# Designing an antibody against an Echinicola NTF2 family protein

The target is a nuclear transport factor 2 (NTF2) family protein from Echinicola. The site brings together its N-terminus and first helix, a strand-and-loop segment bearing a histidine, and a loop in which a phenylalanine sits beside a lysine.

Target sequence: MTEKGKFLKSFNEAFANGDIKTVLDAMTDDVEWVIVGDKTILGKAAVQSELQQMMPKAPLKISLAQIITHGKEAAVSGKIKMKDESLYAFCDTYEFSGFKNPKIKKMVSFVIKVDQTA

Starting antibody Fv: VH: QVQLVQSGAEVRKPGASVTVSCKTSGYTFTDFLIVWVRQAPGQGLEWMGVIEPAAGKGYFAQKFKGRVTLTRDTSTSTVFMELSSLRSDDTAIYYCARDNPDVDDDDDLSVVDFWGQGTLVTVSS VL: DIVMTQSPLSLPVTPGEAASISCRSSQSLLLPNGNNLLDWYLQKPGQSPQLLIYLASKRYTGVPHRFSGSGSGTEFTLKISRVEAEDVGVYYCMQSYEDYTFGQGTKVEIK

The two are predicted to dock like this:
């Protein structure tokens, strides 16, 4: 696993654990977060507000399937189980601020509710 | 053995274009970036751009956007740098160099370590 | 854009003397894993640049131990403990934290 891949693994685990500080520290000040079909969130302050509203409590169960890194770009797929037992599949794409610097400049989230049997 | 071998010296008039090639050998071409750097006579090193050879995607310094095109031919392990709308202050030695942006748990080659020999481009009327 | 500033720009030395070159970046080059994305190159007269130090402090393969790098964040130093005649040339720091940027160069020459 590449160093950027390890960074993204830790980032997604922090997200699932509600560790907002670690999530924000992984982003650039001008970060863009696109939640496809929902909203676009611009800037670290707006991301912080969104995270505080999204994740008021307790860790989510996360399982990561693939972590792919190449140059300034990456993708992570997996599943998240919510407290109400609903299951979501996701694929997030990332643009880093540098080829070697793993700070996240852009993140695009594709999140789909799925059946437990799928 | 890793090598980057550049095409020979070029002379051009202002307003023309020039293409410099960088042929690589001794490593897996698509695993490494190719960085382009120039050096005007008596001056320092100036980054121009970088290409990801797997995707053929280029990234450029702001100064050179719109004038520099980076392409590659994976079948010959060669990168091409084209500089258009040449001016006399584009007279410089142009270098290609290899960079490894992604390092796994192995401890090798996470640096810009191998450079081409340089290609002199002279722009004069 | 990250600006890299070297000091001094000219450094005449007597063989056997120590030399010290500083490099300052306009922003931190420190990664979350503790590494600094700062490299040092030597360009000897008429040659391509050659890598000396990577990640601020690690010597590249074949580089003599008289070369050492130090620093973190925004302040970095290259030291040559005993300058030899073959060390003549221009030394550059380079950051690869965000794209690539070189310092202006430090010309080391025998006085």
């Amino acid at each position: 696993m590449t160093e950027k891949g390890k960074f993204l693994k830790s980032f997604n685990e922090a997200f699932a654990n509600g560790d907002i500080k670690t999530v924000l520290d992984a982003m650039t000040d001008d970060v863009e977060w696109v939640i496809v079909g929902d909203k676009t969130i611009l800037g670290k302050a707006a991301v912080q507000s969104e995270l505080q509203q999204m994740m008021p409590k307790a860790p989510l169960k996360i399982s990561l399937a693939q972590i792919i890194t190449h140059g300034k770009e990456a993708a992570v797929s997996g599943k998240i189980k919510m407290k109400d037992e609903s299951l979501y599949a996701f694929c997030d794409t990332y643009e880093f601020s540098g080829f070697k610097n793993p700070k996240i400049k852009k993140m695009v989230s594709f999140v789909i509710k799925v059946d437990q049997t799928a | 053995q890793v090598q980057l071998v550049q095409s020979g010296a070029e002379v051009r008039k202002p307003g023309a274009s020039v293409t410099v090639s960088c042929k690589t050998s001794g490593y897996t071409f698509t695993d490494f970036l190719i960085v382009w750097v120039r050096q005007a006579p008596g001056q320092g090193l100036e980054w121009m751009g970088v290409i990801e050879p797997a995707a053929g995607k280029g990234y450029f310094a702001q100064k050179f956007k719109g004038r520099v095109t980076l392409t590659r031919d994976t079948s010959t392990s060669t990168v091409f740098m084209e500089l258009s709308s040449l001016r006399s202050d584009d007279t410089a030695i142009y270098y290609c160099a290899r960079d490894n942006p992604d390092v796994d748990d192995d401890d090798d080659l996470s640096v810009v370590d191998f450079w081409g020999q340089g290609t002199l481009v002279t722009v004069s009327s | 854009d990250i600006v890299m500033t070297q000091s001094p720009l000219s450094l005449p030395v007597t063989p056997g003397e120590a030399a010290s070159i500083s490099c300052r970046s306009s922003q931190s080059l420190l990664l979350p894993n503790g590494n600094n994305l700062l490299d040092w190159y030597l360009q000897k007269p008429g040659q391509s640049p050659q890598l000396l130090i990577y990640l601020a402090s690690k010597r590249y393969t074949g580089v003599p131990h008289r070369f050492s790098g130090s620093g973190s964040g925004t302040e970095f130093t290259l030291k040559i403990s005993r300058v030899e005649a073959e060390d003549v040339g221009v030394y550059y720091c380079m950051q690869s934290y965000e794209d690539y940027t070189f310092g202006q160069g430090t010309k080391v020459e025998i006085k």

All structures and binding effects here are computed, not measured. Numbering is sequential along each chain. Binder residues carry the prefix VH or VL, and all others belong to the target. Each variant is made from, and compared with, the best design so far, called the parent.

## The VH loops and the charged surface

VH Asp99Ile + VH Asp105Leu, both in CDR-H3, scores far below the parent. In the parent, VH Asp99 forms a salt bridge with target Lys100, while VH Asp105 pairs with Lys6 but lies near the like-charged Glu3. Hydrophobic side chains can make neither salt bridge, which may explain the loss. However, the variant cannot be placed reliably on the target, and neither mutation can be blamed alone.

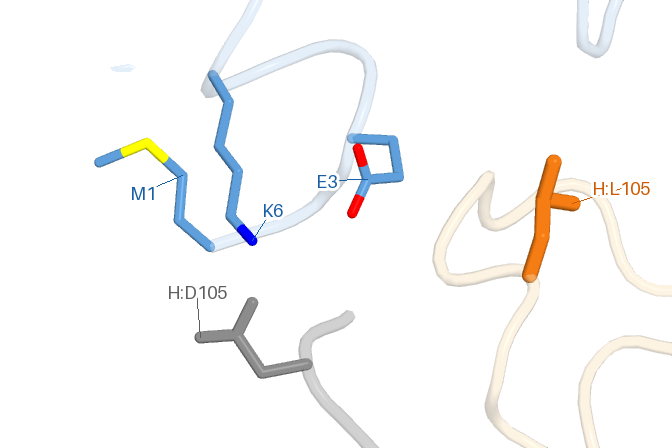
VH Asp105Leu, overlaid on the parent's pose near target Met1, Glu3 and Lys6, with the old side chain gray, the new one orange and target residues blue. Throughout, dashed lines are the polar contacts of just the one model drawn; only those that persist from model to model count as bonds in the text.

VH Glu52Arg, in CDR-H2, has a strongly negative predicted effect. Both side chains rest against target His70, but the variant loses the salt bridge between VH Asp102 and Lys4. A longer, positive side chain may suit this lysine-rich surface poorly and unsettle the neighbouring loop.

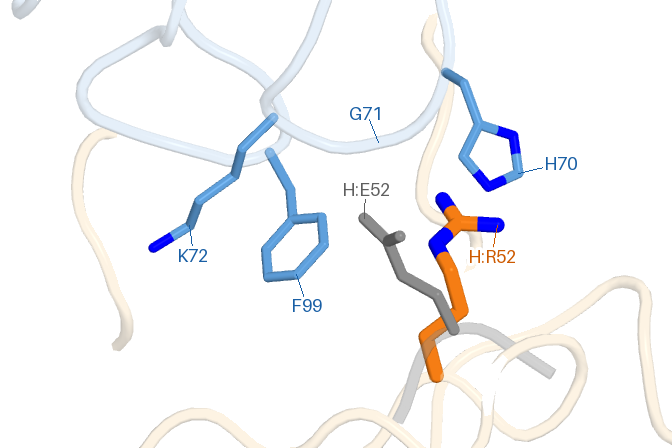
VH Glu52Arg with target His70, Gly71, Lys72 and Phe99.

With VH Asp104Lys, in CDR-H3, predicted binding is improved. The aspartate only grazes target Met1 and Thr2, whereas the lysine packs against Thr2, and the backbone of VH Pro101 gains a hydrogen bond to Lys4. No new salt bridge appears, so the benefit may come from lysine's reach and a better-seated loop. This variant becomes the parent.

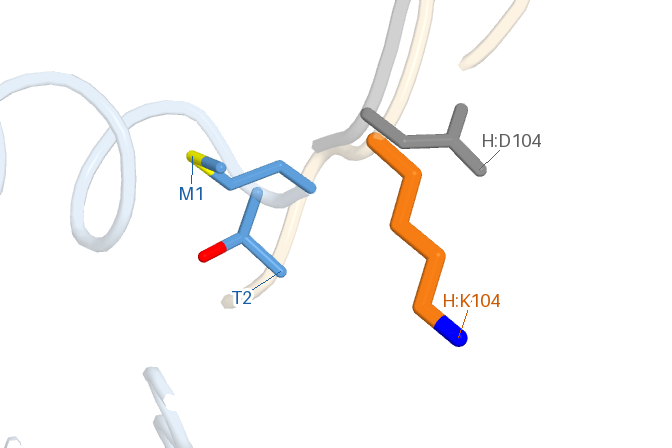
VH Asp104Lys beside target Met1 and Thr2.

VH Thr30His, in CDR-H1, leaves predicted binding essentially unchanged. Either residue makes only glancing contact with target His70, suggesting a position too peripheral to matter much. The mutation is not kept.

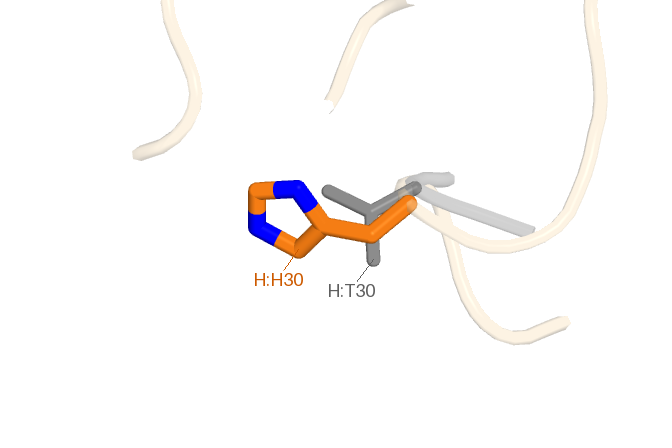
VH Thr30His, with no target residue near enough to be drawn.

## Around target Phe99 and Lys100

VH Asp99Trp, in CDR-H3, is a much poorer predicted binder. Tryptophan lies against target Phe99 and Lys100 but gives up the salt bridge to the lysine. The hydrogen bond from VH Pro101 to Lys4 also goes, as does the packing of VL Pro32 against Phe7 and Pro102. Both variants that remove this aspartate fare badly, which suggests that Lys100 needs a charge partner more than a hydrophobic cover.

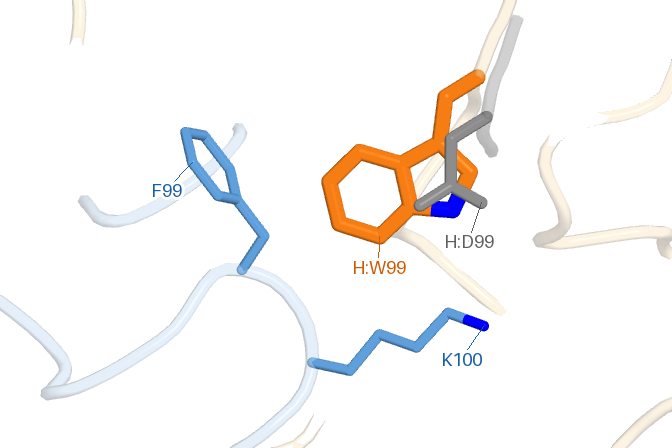
VH Asp99Trp with target Phe99 and Lys100.

VL Ser96Pro, in CDR-L3, scores about level with the parent. Proline still touches target Lys100 but cannot repeat serine's hydrogen bond to it. VL Tyr97 gains a backbone hydrogen bond with Asn101 and VL Glu98 bonds to Ser97, while VL Leu31 leaves Asn101 and VL Asp99 loses its salt bridge to Lys72. These changes appear to cancel, and serine stays.

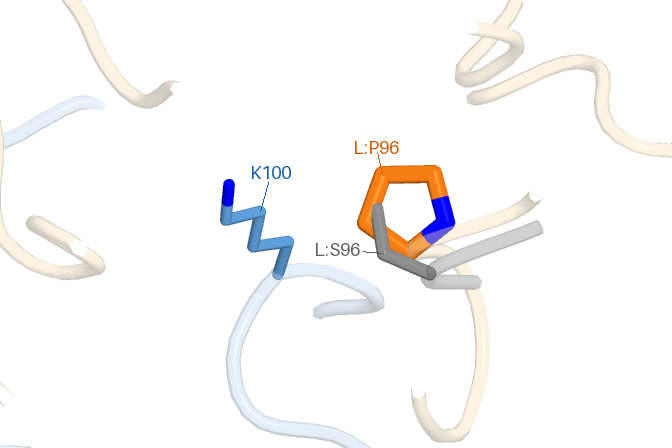
VL Ser96Pro next to target Lys100.

For VH Tyr59Gly, in CDR-H2, the predicted effect is roughly neutral. Removing the ring ends its packing against target Lys72 and Phe99, and the salt bridge from VL Asp99 to Lys72 disappears too. VH Glu52 shifts from His70 to Phe99, perhaps compensating in part. The tyrosine seems dispensable despite its contacts, though the parent retains it.

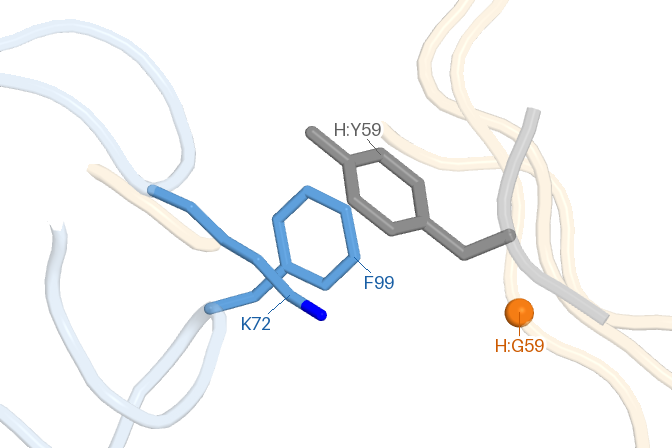
VH Tyr59Gly with target Lys72 and Phe99.

## CDR-H3 and its neighbouring loops

VH Phe32His + VH Lys104Pro, in CDR-H1 and CDR-H3, reduces predicted binding. Neither residue at VH 32 has a lasting target contact. The proline lies against target Lys100, whereas the lysine met Thr2, and VH Val103 picks up Lys4 and Lys100. Meanwhile, VH Pro101 and VH Asp102 lose their polar links to Lys4, and VH Val50 leaves Phe99. Proline's constrained backbone may redirect CDR-H3, although an indirect effect of the histidine cannot be excluded.

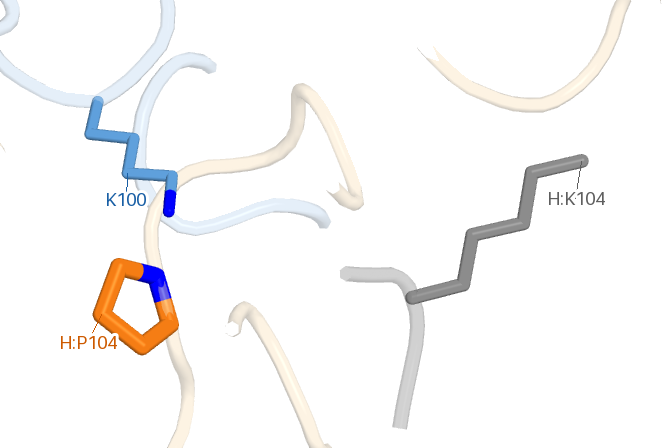
VH Lys104Pro near target Lys100, with the parent overlaid on the variant's pose.

VH Val50Ala + VL Tyr97His, in CDR-H2 and CDR-L3, scores above the parent. Alanine scarcely reaches target Phe99, which valine packed against, and histidine keeps the tyrosine's contact with Asn101. The gains lie elsewhere: VH Asp102 adds hydrogen bonds to Thr69 and the backbone of His70, and VH Lys104 reaches Met1. Smaller side chains may let CDR-H3 settle closer, but their contributions cannot be separated. Both mutations pass into the new parent.

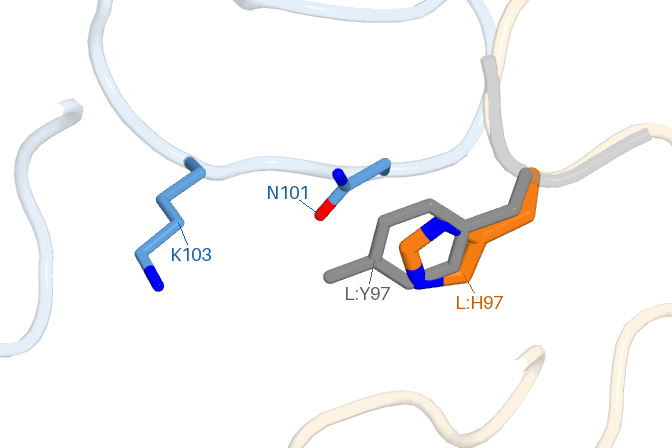
VL Tyr97His with target Asn101 and Lys103.

VH Tyr59Asp, in CDR-H2, greatly reduces predicted binding. Locally it looks attractive, since aspartate forms a salt bridge with target Lys72 and still touches Phe99. Yet the newly gained contacts of VH Asp102 with Thr69 and His70, and of VH Lys104 with Met1, vanish. Glycine was tolerated here in the previous parent, so the missing ring is an unlikely full explanation. The new charge may draw the binder into a less favorable position.

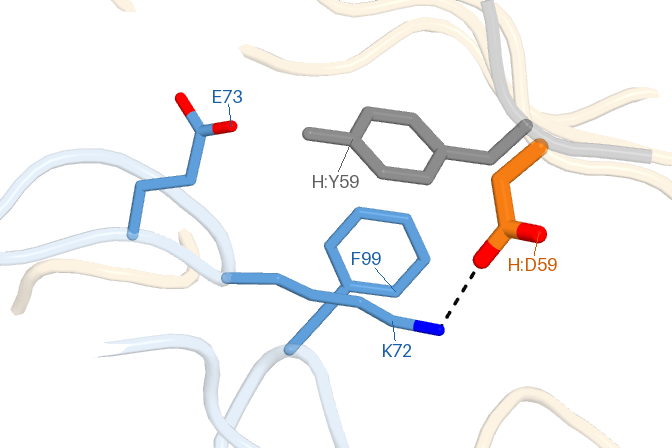
VH Tyr59Asp among target Lys72, Glu73 and Phe99.

The predicted effect of VH Asp102Val, in CDR-H3, is strongly negative. The aspartate pairs with target Lys4, hydrogen-bonds to Thr69 and the backbones of His70 and Gly71, and packs against His70. Valine merely brushes Thr2. VH Pro101 loses its bond to Lys4 and VH Lys104 leaves Met1 and Thr2, and new contacts between VH Tyr59 and Glu73 do not make up the difference. The carboxylate appears to anchor the loop by both pairing a charge and accepting hydrogen bonds, which valine's side chain cannot do.

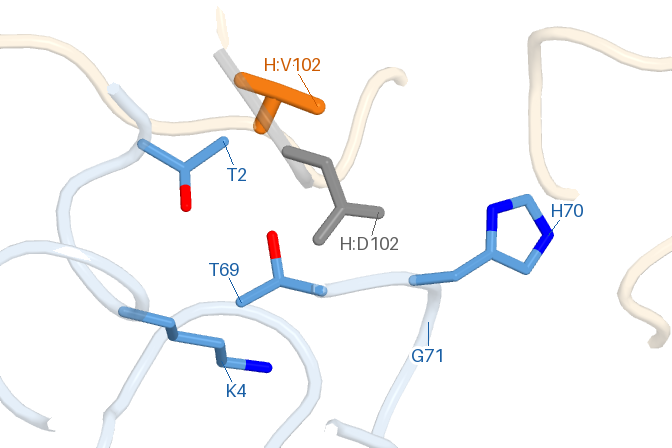
VH Asp102Val with target Thr2, Lys4, Thr69, His70 and Gly71.

## The VL and CDR-H2 flanks

With VL Leu31Glu, in CDR-L1, predicted binding is about the same. Leucine's packing against target Asn101 gives way to faint contact with Lys100 and Pro102. VL His97 gains hydrogen bonds with Asn101, and VH Pro101 meets Lys100. In exchange, CDR-H3 loses hydrogen bonds to Glu3 and Lys4 and its packing against Thr2. Contact seems to shift between parts of the site without net benefit, and the parent is retained.

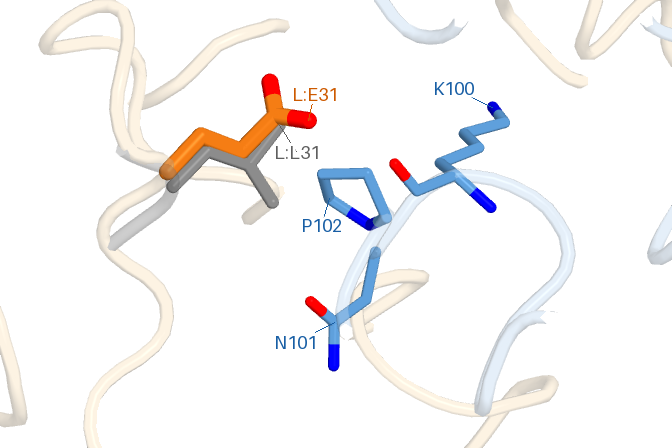
VL Leu31Glu near target Lys100, Asn101 and Pro102.

VH Tyr59Trp + VL Tyr100Leu, in CDR-H2 and CDR-L3, is a far poorer predicted binder. Tryptophan keeps the contacts with target Lys72 and Phe99 and adds Glu73, but leucine fails to replace the packing of VL Tyr100 against Phe99. VH Asp102 again loses its hydrogen bonds to Thr69 and His70, and VH Lys104 leaves Met1. The added bulk, the lost aromatic contact or both could be responsible.

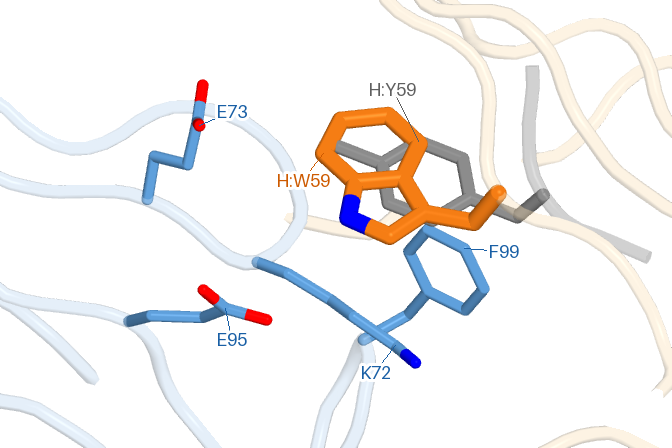
VH Tyr59Trp with target Lys72, Glu73, Glu95 and Phe99.

VH Lys57Trp + VL His97Phe, in CDR-H2 and CDR-L3, scores close to the parent. Tryptophan replaces the salt bridge to target Glu73 with packing, while phenylalanine stays against Asn101 and adds a backbone hydrogen bond to it. VH Pro101 gains contact with Lys100 but loses its bond to Lys4, VH Val103 loses its backbone bond with Glu3, and VL Leu31 leaves Asn101. The mutations may each be neutral or may offset one another. Neither is carried forward.

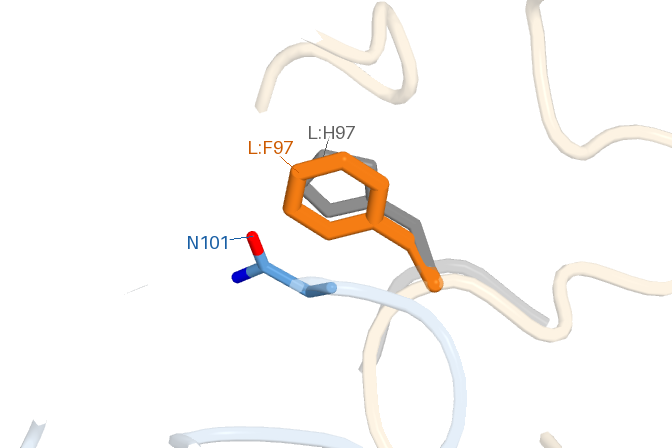
VL His97Phe beside target Asn101.

## The whole interface

The best design carries VH Val50Ala + VH Asp104Lys + VL Tyr97His. It is a far better predicted binder than the starting Fv, and its interface is modelled with moderate confidence.

Final design: VH: QVQLVQSGAEVRKPGASVTVSCKTSGYTFTDFLIVWVRQAPGQGLEWMGAIEPAAGKGYFAQKFKGRVTLTRDTSTSTVFMELSSLRSDDTAIYYCARDNPDVKDDDDLSVVDFWGQGTLVTVSS VL: DIVMTQSPLSLPVTPGEAASISCRSSQSLLLPNGNNLLDWYLQKPGQSPQLLIYLASKRYTGVPHRFSGSGSGTEFTLKISRVEAEDVGVYYCMQSHEDYTFGQGTKVEIK

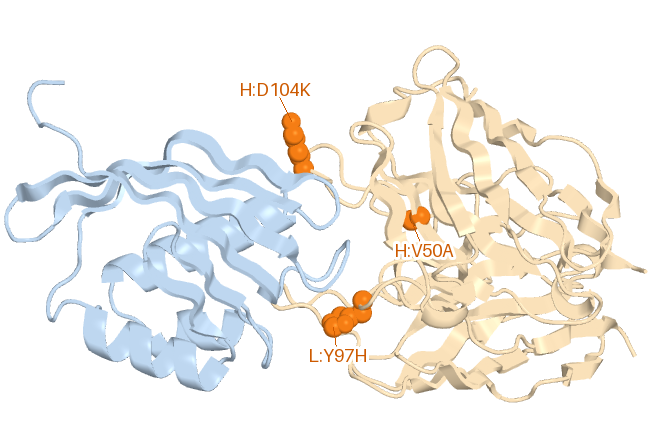
The final complex, with the target pale blue, the binder pale orange and the side chains that differ from the start as orange spheres.

The predictions favor aspartates as the anchors of CDR-H3: VH Asp99 for target Lys100, and VH Asp102 for Lys4 and the stretch from Thr69 to Gly71. They also prefer lysine to aspartate at VH 104, against the target's N-terminus, and glutamate to arginine at VH 52, beside His70.

Around target Phe99, the favored design keeps hydrophobic and aromatic packing from VH Leu33, VH Tyr59, VH Pro101 and VL Tyr100. A small residue at VH 50 is favored together with histidine at VL 97, which rests against Asn101. VH 30, VL 31 and VL 96 tolerate the replacements tried, without gain.

The predictions argue against hydrophobic replacements for the anchoring aspartates and against aspartate at VH 59. Less certainly, because they come from paired mutations, they also warn against proline at VH 104, tryptophan at VH 59 and leucine at VL 100. A new local contact, even a salt bridge, can accompany poorer predicted binding when CDR-H3 loses its hold elsewhere.